The target is a DUF2442 domain-containing protein from Pseudomonadota.

Target sequence: MCACSVLADWKLAVTFNDGLSGMVDMCTLVHQDNAGVFKPLRDVAFFESAYLEYGAVTWPNGADISPLAMYKAIKRDGIWQGDDELC

Starting nanobody (VHH), numbered sequentially along the chain: QVQLVESGGGLVQPGGSLRLSCAASGFNISYYNMNWYRQVPGQGLEWVTSILATGNTYYADSVKGRFTVSRDNPKSTVSLQMNSLKPEDTGVYYCMANLHRPITPAHWGQGTQVTVSS

All structures and binding changes described here are computed predictions, not measurements.

The first step mutates the binder's Ile103 to Met and Ala106 to Thr, both in CDR3. Prediction places the variant far below the starting design, which remains the incumbent. Ile103 rests against target Cys4, Val6, Ala50, Tyr51 and Leu52, and Ala106 against Tyr51, whereas the variant cannot be placed reliably. A flexible methionine or a bulkier, polar threonine may fit this largely hydrophobic patch poorly.

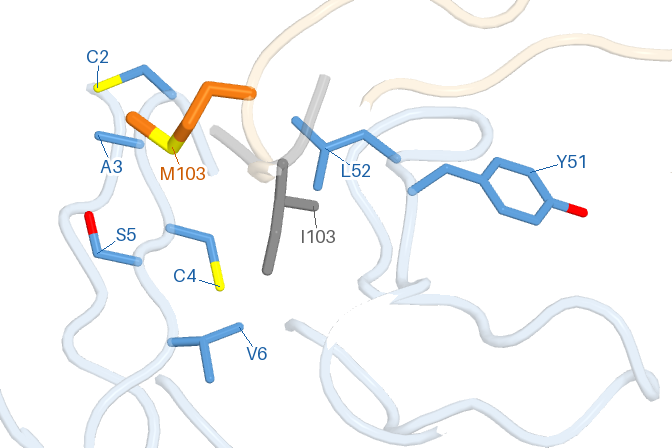
Ile103 to Met laid onto the incumbent's pose, with the old side chain gray, the new one orange and target residues, including Cys4, Val6 and Tyr51, blue. In every panel, a dashed line is a polar contact in that particular model; only those that persist from model to model count as bonds in the text.

Step 2 mutates Asn33 to Gln in CDR1. We expect binding to be much weaker than the incumbent's. Asn33 only grazes target Ser49, yet one extra methylene leaves the complex without a dependable pose. So slight a contact does not explain the loss.

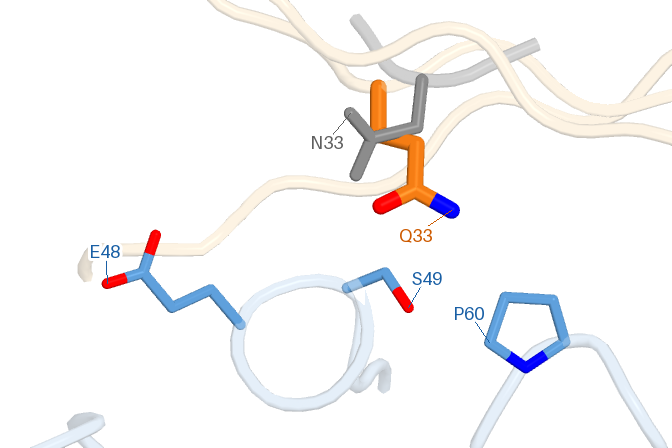
Asn33 to Gln, with target Glu48, Ser49 and Pro60.

Step 3 mutates Tyr58 to Arg in CDR2. The modelled outcome is a large loss of engagement. Tyr58 hydrogen-bonds to target Asp43 and lies against Asp43 and Phe46. Arginine could in principle pair with the aspartate, but the variant's placement is uncertain, suggesting that charge cannot replace the phenolic ring.

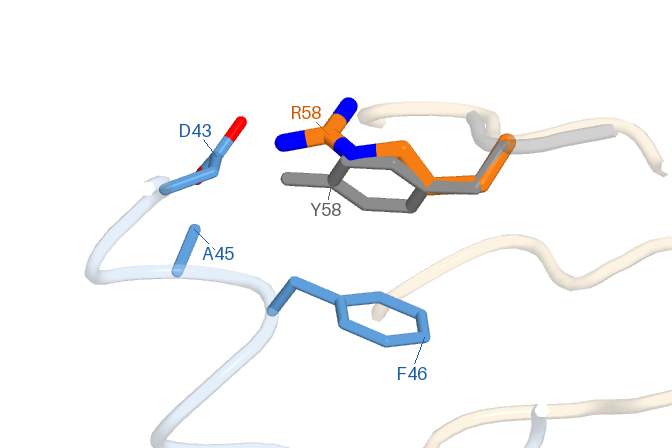
Tyr58 to Arg on the incumbent's pose, with target Asp43, Ala45 and Phe46.

Step 4 combines Met96 to Tyr and Ile103 to Glu in CDR3. The predicted effect on binding is strongly unfavorable. Both original residues touch target Tyr51, and no clear binding mode survives. Burying a carboxylate among Ile103's nonpolar neighbors is a plausible cost, although the larger ring at 96 may also contribute.

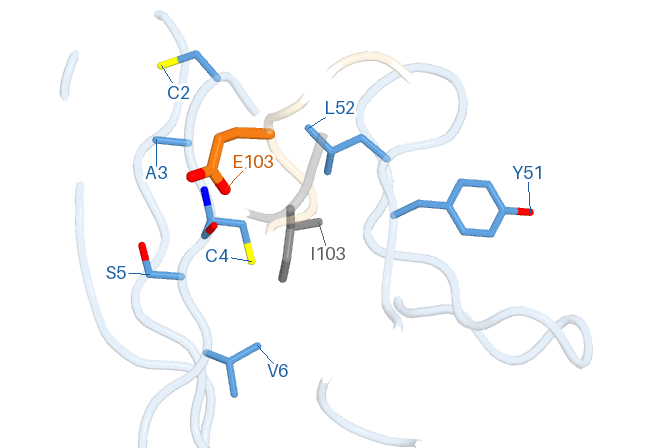
Ile103 to Glu on the incumbent's pose, with target Cys4, Val6, Tyr51 and Leu52.

Step 5 pairs Ile103 to Glu with Pro105 to Ser. Computation ranks it far below the incumbent. Pro105 lies against target Leu52 and probably stiffens the loop, while the variant's contacts are unresolved. Glutamate is again suspect, but neither step isolates it.

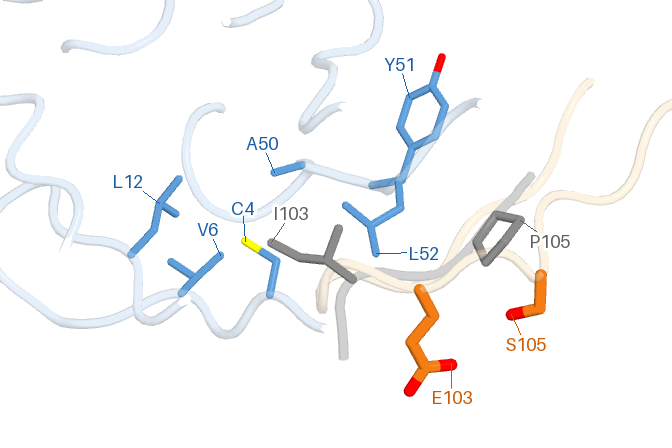
Ile103 to Glu and Pro105 to Ser, with target Cys4, Val6, Tyr51 and Leu52.

Step 6 mutates Asn56 to Asp in CDR2 and Ile103 to Tyr. Binding is expected to be far weaker than the incumbent's. Asn56 only brushes target Ala45, and the variant has no reliable pose. Tyrosine may be too large for the isoleucine's site, or the added negative charge may be unwelcome.

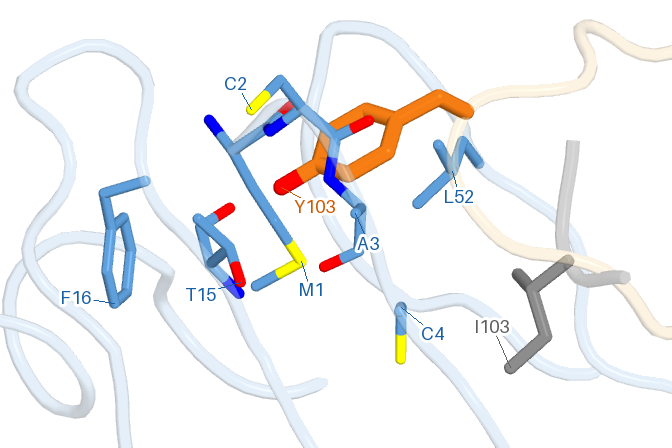
Ile103 to Tyr on the incumbent's pose, with target Cys4, Phe16 and Leu52.

Step 7 mutates Pro102 to Tyr and Ile103 to Leu in CDR3. Modelled engagement improves, and this variant becomes the incumbent. Pro102 has no consistent target contact, whereas Tyr102 reaches target Ser5. Leu103 keeps target Cys4, Ala50, Tyr51 and Leu52, trades Val6 for Val57 and adds a backbone hydrogen bond with Cys4. Elsewhere, binder Asn33 settles against target Ser49, and binder His100 touches and hydrogen-bonds to target Glu48. The loop appears to reseat while keeping an aliphatic anchor, though neither mutation can be credited alone.

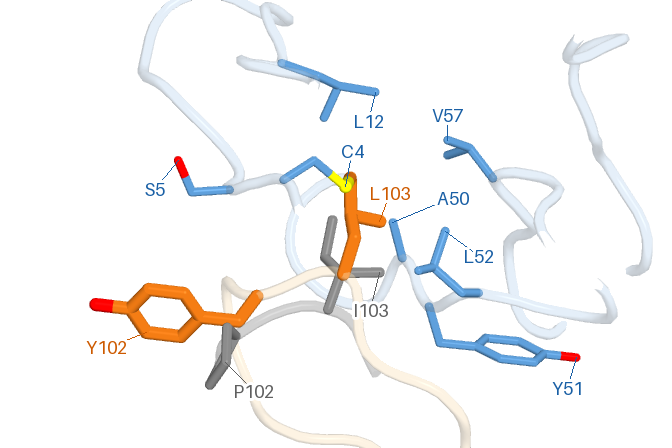
Pro102 to Tyr and Ile103 to Leu, with target Cys4, Ser5, Leu52 and Val57.

Step 8 mutates Leu103 to Arg. Its computed effect on binding is highly unfavorable. Leucine's contacts with the hydrophobic patch give way to an uncertain placement. This mutation isolates position 103 and suggests that the site cannot accommodate a long, charged side chain.

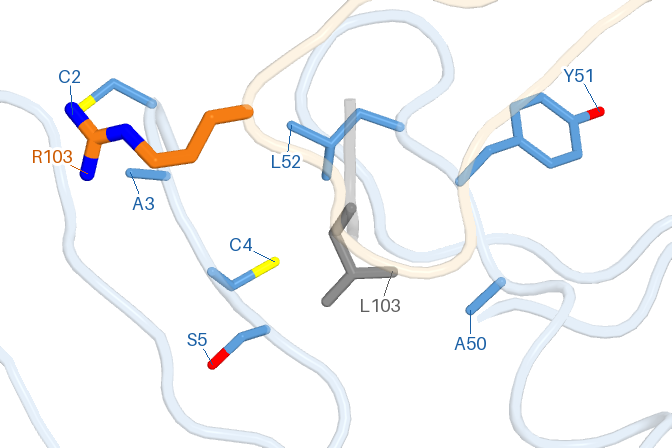
Leu103 to Arg on the incumbent's pose, with target Cys4, Ala50, Tyr51 and Leu52.

Step 9 combines Tyr58 to Val with Arg101 to Lys in CDR3. Prediction puts the pair far below the incumbent. Arg101 forms a salt bridge with target Glu48 and backbone hydrogen bonds with target Val6 and Glu48, while the variant yields no trustworthy contacts. Lysine keeps the charge but lacks the guanidinium group, and valine has neither tyrosine's ring nor its hydroxyl. Either could be responsible.

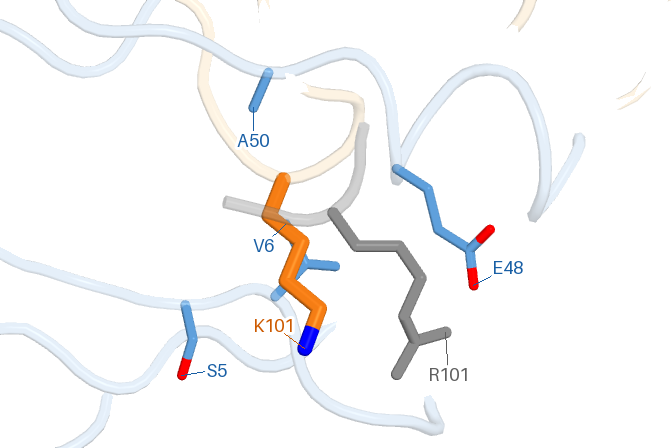
Arg101 to Lys on the incumbent's pose, with target Ser5, Val6, Glu48 and Ala50.

Step 10 mutates Asn35 to Lys in CDR1 and Asn56 to Thr. We expect much weaker binding than the incumbent's. The asparagines only skim target Pro60 and Ala45, respectively, and the variant's position is ill defined. These contacts leave the loss unexplained.

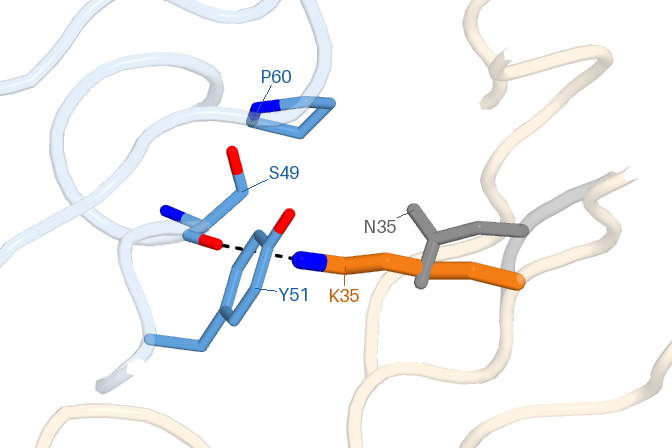
Asn35 to Lys, with target Ser49, Tyr51 and Pro60.

Step 11 pairs Tyr58 to Phe with Asn98 to Asp in CDR3. The predicted result is a large loss of engagement. In the incumbent, Tyr58 hydrogen-bonds to target Asp43, and Asn98 to the backbone of target Ser49 and Ala50. Both mutations roughly preserve shape but remove a hydrogen-bond donor, which may explain why no convincing pose emerges.

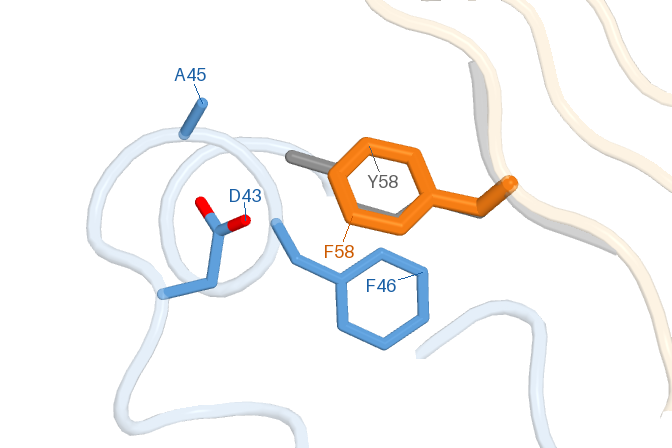
Tyr58 to Phe on the incumbent's pose, with target Asp43, Ala45 and Phe46.

Step 12 mutates Thr104 to Leu in CDR3. The modelled effect on binding is favorable, and the mutation is carried forward. Both residues make the same backbone hydrogen bond with target Leu52. Binder Leu103 gains contact with target Val6, while binder Tyr102 loses target Ser5. Since the new side chain adds no contact itself, the benefit may come from a shift in the loop.

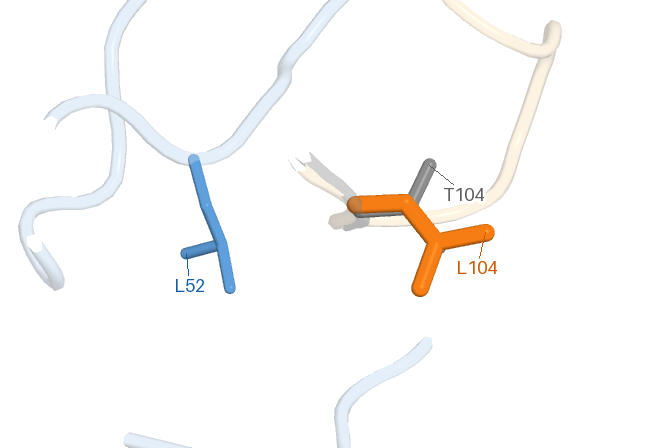
Thr104 to Leu, with target Leu52.

Step 13 mutates the binder's Leu52 to Pro and Tyr58 to Trp, both in CDR2. Computation ranks the variant far below the incumbent. Binder Leu52 covers target Ala45 and Ser49, and the variant cannot be positioned with confidence. Proline may distort the backbone, and tryptophan may fail to reproduce tyrosine's bond to target Asp43.

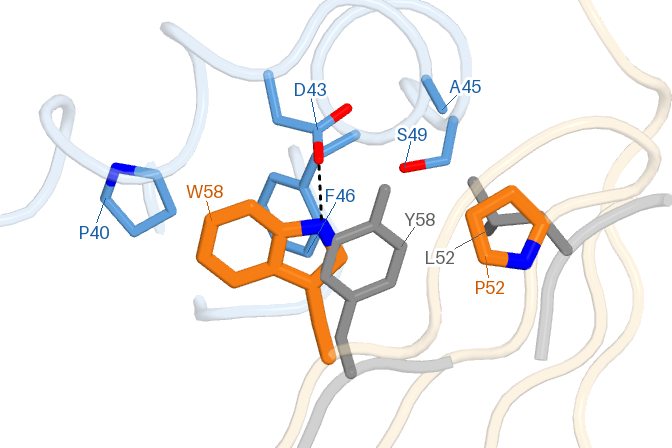
Leu52 to Pro and Tyr58 to Trp, with target Asp43, Ala45, Phe46 and Ser49.

Step 14 mutates Tyr102 to Thr and Leu103 to Ile. Binding is expected to be stronger, making this the new incumbent. Position 102 only grazes target Ala50 before and after. The restored isoleucine keeps target Cys4, Val6, Ala50, Leu52 and Val57, and exchanges Leu12 for Tyr51. Hydrogen bonds from binder His100 to target Glu48 and from binder Arg101 to target Val6 are lost, so the contacts do not readily explain the gain, and neither mutation is isolated.

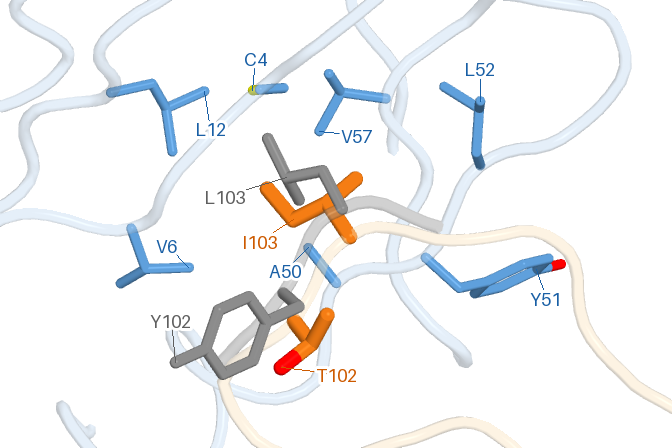
Tyr102 to Thr and Leu103 to Ile, with target Val6, Leu12, Ala50 and Tyr51.

Step 15 mutates Asn98 to Phe. Predicted engagement falls sharply. Phenylalanine still lies against target Tyr51 but loses asparagine's hydrogen bond to the backbone of target Ser49. Nonpolar contact apparently cannot substitute for a small, neutral donor here, a reading also consistent with the aspartate variant.

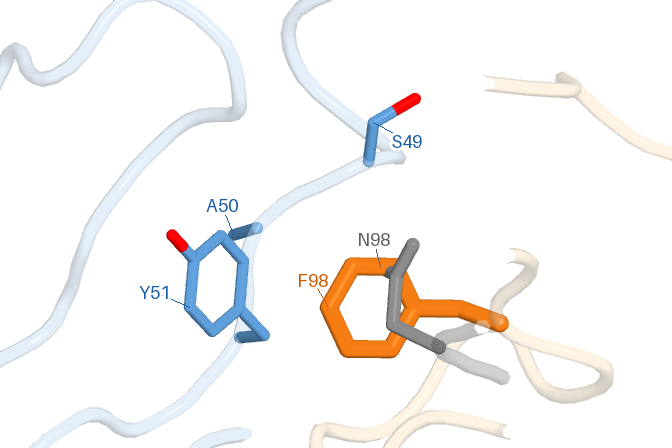
Asn98 to Phe, with target Ser49, Ala50 and Tyr51.

Step 16 mutates Leu99 to Phe in CDR3. The computed effect on binding is unfavorable, and the incumbent stands. Both side chains make only glancing contact with target Ala50, which does not account for the difference.

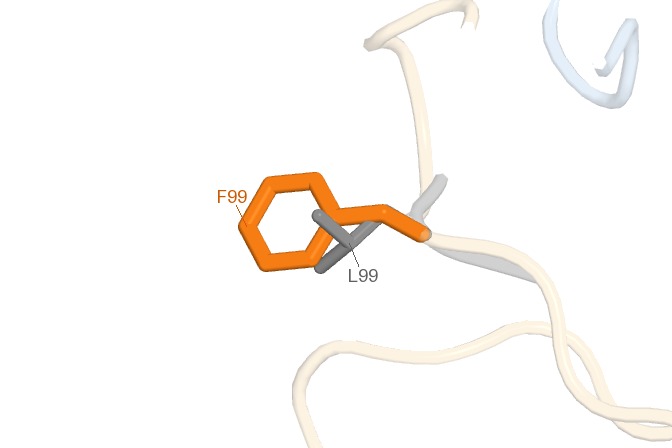
Leu99 to Phe, with no target residue close enough to be drawn.

The best design is the one from step 14, predicted to bind far better than the start. Its net mutations are Pro102 to Thr and Thr104 to Leu.

Final sequence: QVQLVESGGGLVQPGGSLRLSCAASGFNISYYNMNWYRQVPGQGLEWVTSILATGNTYYADSVKGRFTVSRDNPKSTVSLQMNSLKPEDTGVYYCMANLHRTILPAHWGQGTQVTVSS

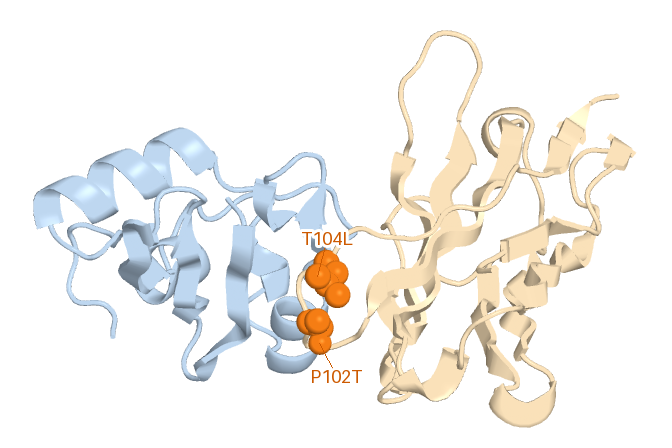
The final complex, with the target pale blue, the binder pale orange and the mutated Thr102 and Leu104 side chains as orange spheres.

The predictions favor a branched aliphatic residue, isoleucine or leucine, at binder position 103, set against target Cys4, Val6, Ala50, Tyr51, Leu52 and Val57. They also favor keeping Tyr58, whose hydroxyl and ring suit target Asp43 and Phe46, and Asn98, whose amide meets the target backbone at Ser49. The best design retains Arg101's salt bridge to target Glu48, the framework aromatics Tyr37 and Trp47 against target Pro60, and nonpolar contacts from binder Leu52, Met96, Pro105 and Ala106, though none of these is tested alone.

The predicted gains all arise at positions 102 to 104, with threonine or tyrosine at 102 in the improved designs and leucine preferred to threonine at 104. The predictions argue against arginine at 58 or 103 and phenylalanine at 98 or 99. Less directly, they disfavor methionine, glutamate or tyrosine at 103 and the other replacements tried at 58. Light contact does not make a position free to vary, since even Asn33 to Gln brings a large predicted loss.